Nanobody mutations against a DUF5655 domain-containing protein

The target is a DUF5655 domain-containing protein, possibly a single domain of it. Its binding site is a mostly helical, arginine-rich surface near the N-terminus, together with neighbouring loops and a short stretch of strand.

Target sequence: MNLQASGAADCVEARWQRLPTTWRLMHERGGSPVLSRGVLALIEAASAEPSLRRLYPFTTRFTLWFSARTSHPFEVVAPAVEPLPGGRFQVLSPTRKRVIGEADTARAAVALVVAGLAQAPYSDPDSDPDADSDPDA

Starting nanobody (VHH) sequence: QVQLAETGGGLVQPGGARTLSCAASESISNLIIVGWYRQAPGKPRELVAEILDSGSTKYGDSLKGRFTISRDNAANTVNLQMNNLAPEDTALYYCNAEQLGDDGEYEYWGQGTQVTVSS

Co-folded model of the target and the binder:
Amino acid sequence: MNLQASGAADCVEARWQRLPTTWRLMHERGGSPVLSRGVLALIEAASAEPSLRRLYPFTTRFTLWFSARTSHPFEVVAPAVEPLPGGRFQVLSPTRKRVIGEADTARAAVALVVAGLAQAPYSDPDSDPDADSDPDA
Amino acid sequence: QVQLAETGGGLVQPGGARTLSCAASESISNLIIVGWYRQAPGKPRELVAEILDSGSTKYGDSLKGRFTISRDNAANTVNLQMNNLAPEDTALYYCNAEQLGDDGEYEYWGQGTQVTVSS
């Protein structure tokens, strides 16, 4: 029991060290060089943010997510961020239902993620329909 | 769901050598990265070595060329040869792996094996 709890913070740091390697491989091997380079840039920018560095980063397709948990099921607690084919970046609500903003650089996109994390919760009624749109509440 | 199991830990004298093995419940050819991390009491977990499915390797900065990681496809293990061990190498050693799936990537950890270099 204590081994699992004591390992969580260390798994987060190891993950931040590993994920750039994974995405360098994806870039070298994949057919989407703009998107894969964009994800790598987002990881590098996000790794420099203390508020995000404490969270477990993971990716689905080309979207970078930030979880409070280190294993499934993940608990997404910050806006998600992804590169666009044209080289810009898009920031999404944690549920992906809403675009929060766009940015020209990975650093600017990550700044929007950090701002969204600090200012939670979202006012979008669809962001967690079971939690916020509860008809009994 | 990949299970990782470490073996080969134990007590060793300074200057000694030891090989750790990480066995996987699936073929290691399905794991794009397999690595070894270690954690000494009161210290953060740190990368020791990792090996890609291509065979390319990377080592932690503090190891001074004393450790070698390798894949053994016949045994379905990833091995860490540790030479010239010193008390500073005393730690719990963890196997770690990365697997690409259709919808993302997955990370797995073993439970760890203790290596203790006697004082």

Every structure and outcome here comes from computation, not experiment. Residues are numbered sequentially along each chain, not by an antibody scheme. All mutations are in the binder, and each mutant is built on and compared with the running best, initially the starting design.

1. N96V replaces a CDR3 asparagine that hydrogen-bonds to target R18. Predicted binding is much weaker, and the mutation is dropped. The mutant has no reliable placement on the target, so its contacts are unknown. Valine cannot form that hydrogen bond, which may explain the loss.

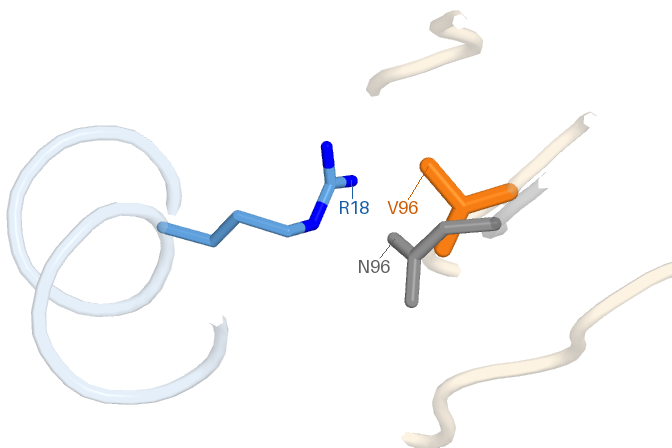
N96V beside target R18, with the old side chain in gray, the new one in orange and the target's residues in blue. Throughout, dashed lines are the polar contacts of just the one model drawn; the text goes by what most predictions agree on, which may be fewer bonds.

2. I33L changes a CDR1 residue resting against target R18 and L25, and E98L changes a CDR3 glutamate that forms salt bridges with target R15 and R18 and a hydrogen bond with T22. The modelled interaction gets weaker, so neither is kept. No trustworthy bound arrangement emerges. Altered branching at 33 or a poor fit of leucine at 98 could be responsible.

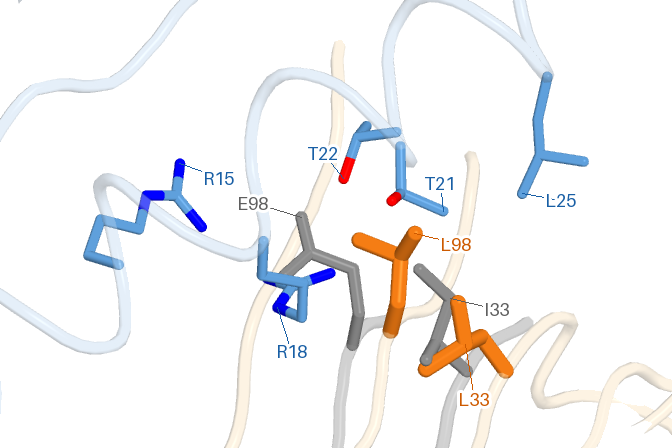
E98L and I33L with target R15, R18, T21, T22 and L25.

3. L52Q and S54N in CDR2 come with A97P and E98S in CDR3. Binder L52 lies against target L25, S54 and A97 graze target R29 and R18 respectively, and E98 pairs with target R15 and R18. The set is predicted to be highly damaging and is discarded. The binding geometry is uncertain. A polar group beside the target leucine or a proline distorting the base of CDR3 are both plausible causes.

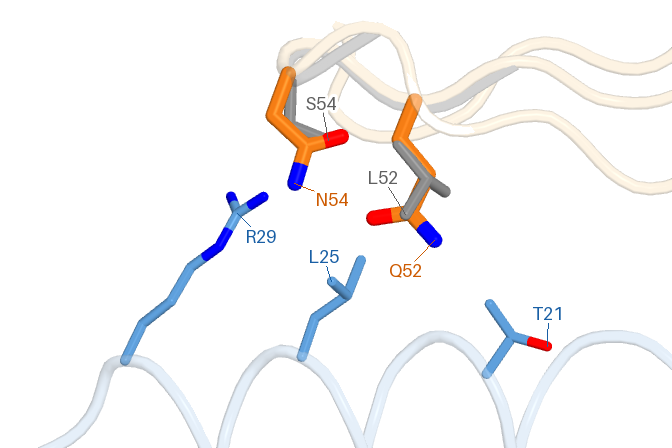
L52Q and S54N, overlaid on the earlier pose, with target T21, L25 and R29.

4. N96Y puts an aromatic ring in place of the asparagine hydrogen-bonded to target R18. The modelled interaction gets far weaker, and asparagine stays. No dependable complex is predicted. Since valine also fares badly, the position probably suits a small, polar side chain.

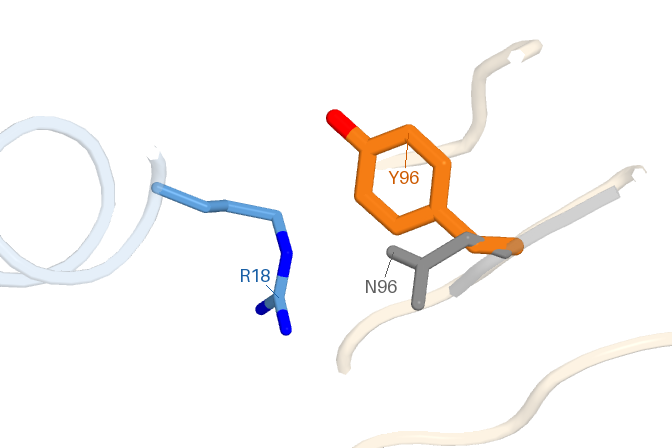
N96Y next to target R18.

5. I33L, G35F, D53Y and D103S span all three CDRs. Binder I33 contacts target R18 and L25, G35 has no consistent partner, D53 forms a salt bridge with target R29, and D103 brushes target T59, T60 and R61. Predicted binding is far weaker, leaving the running best unchanged. The mutant cannot be placed with confidence. Phenylalanine may crowd the space around the former glycine, but no single mutation can be blamed.

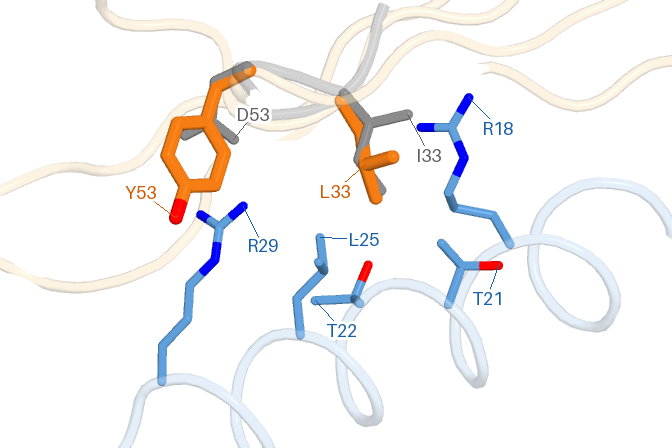
I33L and D53Y, overlaid on the earlier pose, with target R18, L25 and R29.

6. L100P changes a CDR3 leucine that sits against target M26. It is predicted to be damaging and is not carried forward. The new contacts are unresolved, but proline probably offers the methionine less hydrophobic surface while restricting the loop's backbone.

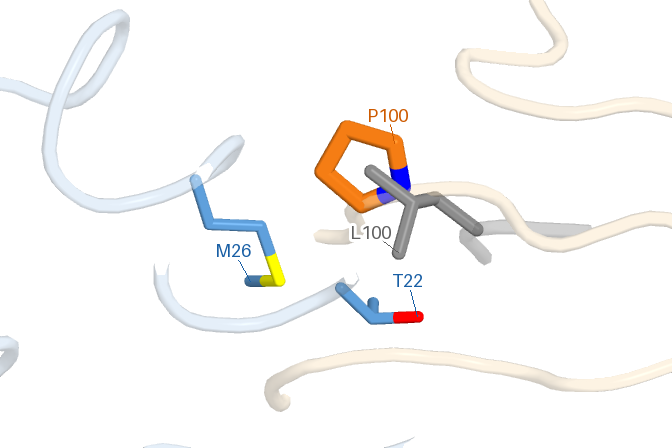
L100P with target T22 and M26.

7. D53A and S54D shift a negative charge one place along CDR2, where D53 pairs with target R29 and S54 only skims it. The modelled interaction gets much weaker, and both are dropped. No clear binding mode is found. An aspartate at 54 apparently cannot stand in for the one at 53, or is harmful in itself.

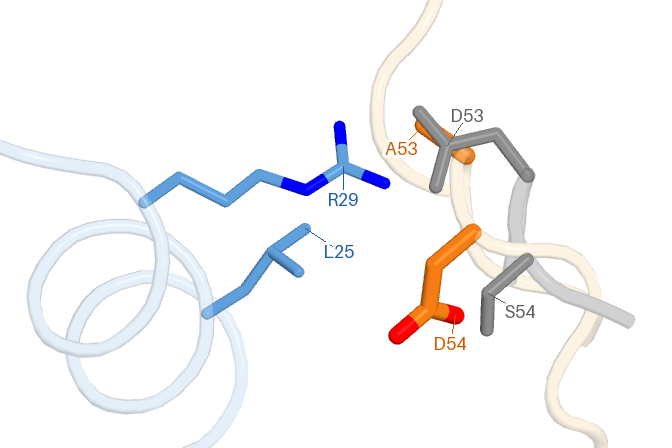
D53A and S54D with target L25 and R29.

8. N replaces D in D53N, turning the salt-bridge partner of target R29 into a neutral amide of similar shape. This is predicted to be very damaging, so the starting design remains the running best. The bound geometry is again unreliable. The charge pair seems to matter, at least with the rest of the interface as it stands.

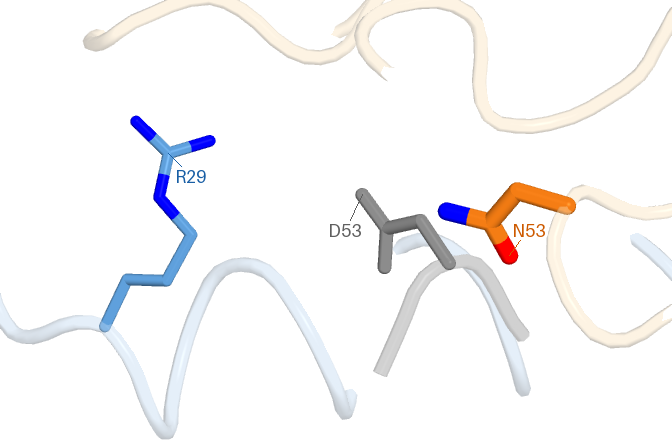
D53N beside target R29.

9. L52M, D53E, K58R and N96Y are made together. Binder L52 touches target L25, D53 pairs with target R29, K58 has no lasting contact, and N96 hydrogen-bonds to target R18. Predicted binding is much weaker, and the set is rejected. There is no credible complex to inspect. N96Y is very damaging alone and could account for the result, so little is learned about the three conservative mutations.

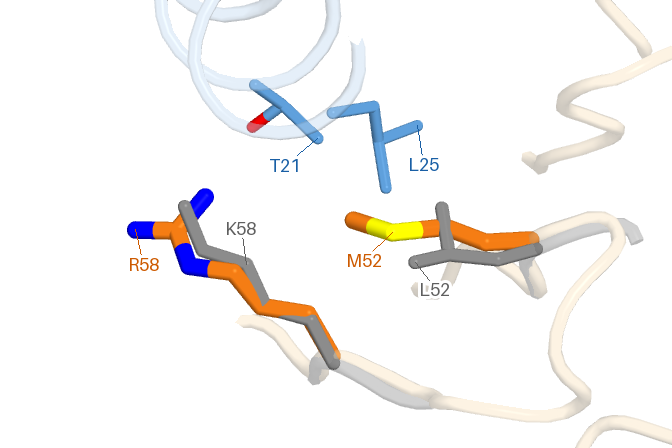
K58R and L52M, overlaid on the earlier pose, with target T21 and L25.

10. G104D and E105S alter neighbours in CDR3. G104 lightly touches target T59, while E105 forms a salt bridge with target R15 and hydrogen-bonds to the side chain and backbone of T59. The modelled interaction gets stronger, and this mutant becomes the running best. D104 lies against target T60 and R61 and hydrogen-bonds to the R61 backbone, whereas S105 only grazes target T22, M26 and T59. Binder D103 gains contact with target F62, and binder P44 with target D10. A closer fit to the target loop around R61 probably drives the gain, though neither mutation can yet be credited alone.

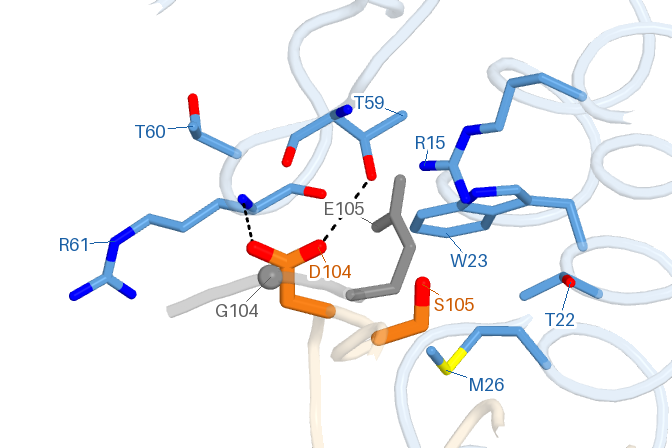
E105S and G104D with target R15, T22, M26, T59, T60 and R61.

11. S105E restores glutamate where serine skims target T22, M26 and T59. The reversal is predicted to be strongly damaging and is not kept. The mutant has no reliable placement, so G104D alone does not reproduce the gain. One possibility is that binder E98, D104 and E105 together crowd too much negative charge into CDR3.

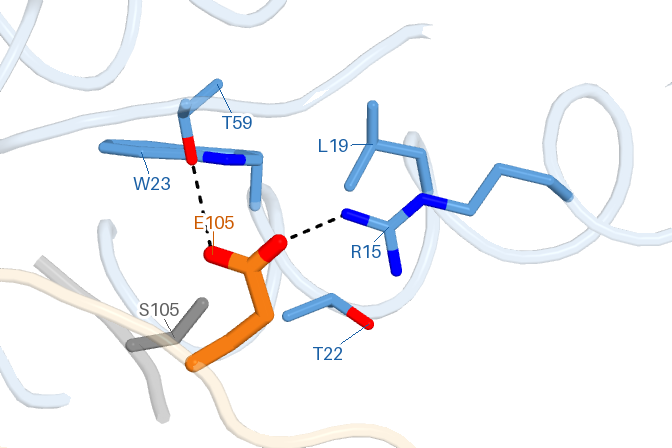
S105E with target R15, L19, T22, W23 and T59.

12. E98V accompanies S105E. In the running best, E98 forms salt bridges with target R15 and R18 and rests on T22, while S105 makes only glancing contacts. The pair is predicted to be tolerated, with about the same binding, and the running best stands. V98 packs against target R18 and T22, and E105 pairs with target R15, touches L19 and T22, and hydrogen-bonds to T59. Binder Y37 and Q39 pick up target R18 and D10 respectively, while binder I32 loses target T22 and binder P44 loses target D10. Only E98V separates this mutant from mutant 11, so valine is what makes E105 acceptable here, perhaps by ending competition between two glutamates for R15.

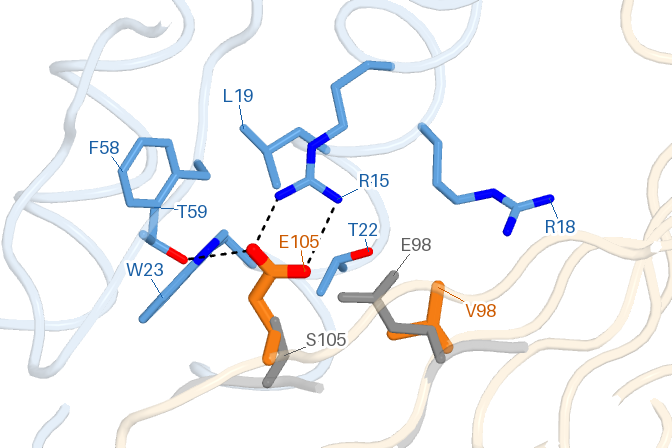
S105E and E98V with target R15, R18, L19, T22 and T59.

13. I32V and D53S are combined with E98V and S105E. Beforehand, I32 in CDR1 contacts target T22 and L25, D53 pairs with target R29, E98 pairs with target R15 and R18, and S105 hardly engages. Predicted binding is stronger, and all four enter the running best. V32 keeps target L25, S53 has no stable contact, V98 lies against target R18 and T22, and E105 engages target R15, T22 and T59. Comparison with mutant 12 points to I32V, D53S or both, although the contacts do not explain the gain. The R29 salt bridge, seemingly important in mutant 8, is dispensable in this setting.

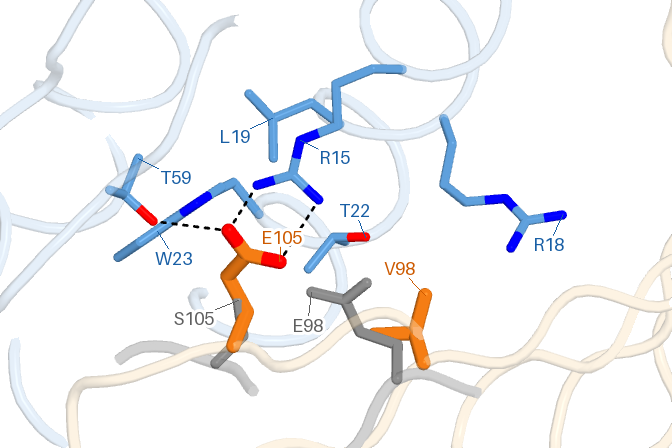
S105E and E98V among target R15, R18, L19, T22, W23 and T59.

14. E107S shortens a CDR3 glutamate that forms a salt bridge with target R15. The mutation is predicted to be advantageous and is carried forward. S107 hydrogen-bonds to target R18, and the framework contacts rearrange. Binder R45 hydrogen-bonds to the backbone of target A9, the binder L47 backbone bonds to target Q17, and binder Y94 meets target A8. In exchange, binder Y37 leaves target R18 and binder Q39 leaves target D10. With E105 already serving R15, a small neutral residue probably lets the framework settle more favorably.

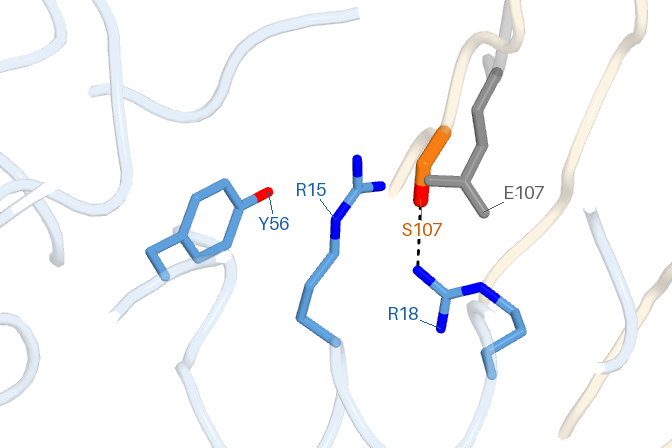
E107S with target R15, R18 and Y56.

15. S53D, V98D, G101P and S107E introduce three acids and a proline. S53 has no steady partner, V98 rests on target R18 and T22, G101 grazes target M26, and S107 hydrogen-bonds to target R18. The modelled interaction gets far weaker, and the set is discarded. Binder D53, D98 and E107 do form salt bridges, with target R29, R18 and R15 respectively, and binder E50 also pairs with R18. However, the nanobody shifts. P101 has no regular contact, V32 loses target L25, and the framework hydrogen bonds to target A9 and Q17 disappear. The added charge pairs apparently fail to repay the lost fit, though the individual effects are not separated.

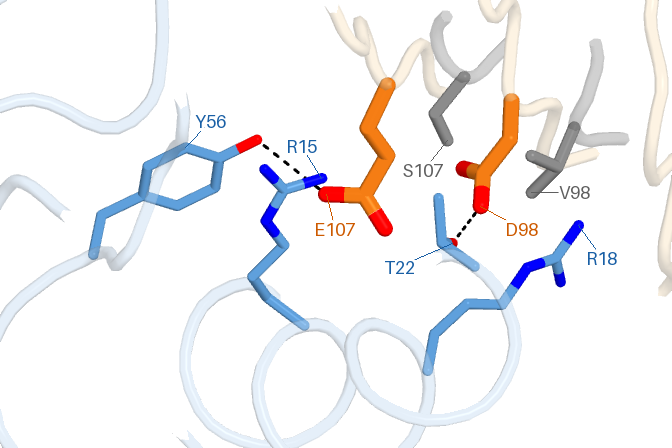
S107E and V98D with target R15, R18, T22 and Y56.

The overall best is mutant 14, which carries I32V, D53S, E98V, G104D and E107S. Its predicted binding is much stronger than that of the starting design, and its interface is modelled with confidence.

Final sequence: QVQLAETGGGLVQPGGARTLSCAASESISNLVIVGWYRQAPGKPRELVAEILSSGSTKYGDSLKGRFTISRDNAANTVNLQMNNLAPEDTALYYCNAVQLGDDDEYSYWGQGTQVTVSS

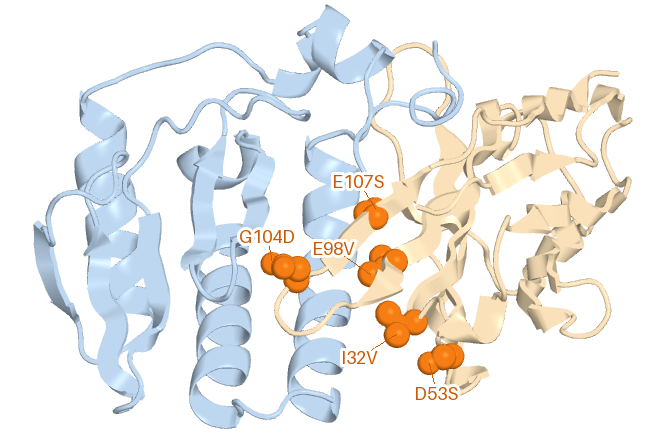
The whole final complex, with the target in pale blue, the binder in pale orange and side chains that differ from the start as orange spheres.

The predictions favor a binder that meets this arginine-rich site with close packing and selectively placed charge. Hydrophobic side chains at binder 32, 33, 52 and 100 cover target L25, with L100 also reaching target M26 and R29. Target R18 is best served by compact neutral residues: asparagine at 96, valine at 98 and serine at 107. Glutamate at 105 supplies the salt bridge to target R15, and binder D103 lies against target R61 and F62, the F62 contact first appearing with G104D and E105S. Framework residues Y37, R45, L47, Y94 and W109 to Q111 hold the target stretch from S6 to Q17, although none is tested by mutation.

The predictions disfavor valine or tyrosine at 96, proline at 100, and glutamates at both 98 and 105 alongside D104. Position 53 depends on context, with aspartate preferred to asparagine at the start and serine accepted later. Adding an acid for every target arginine is best avoided, since extra salt bridges can accompany much weaker predicted binding.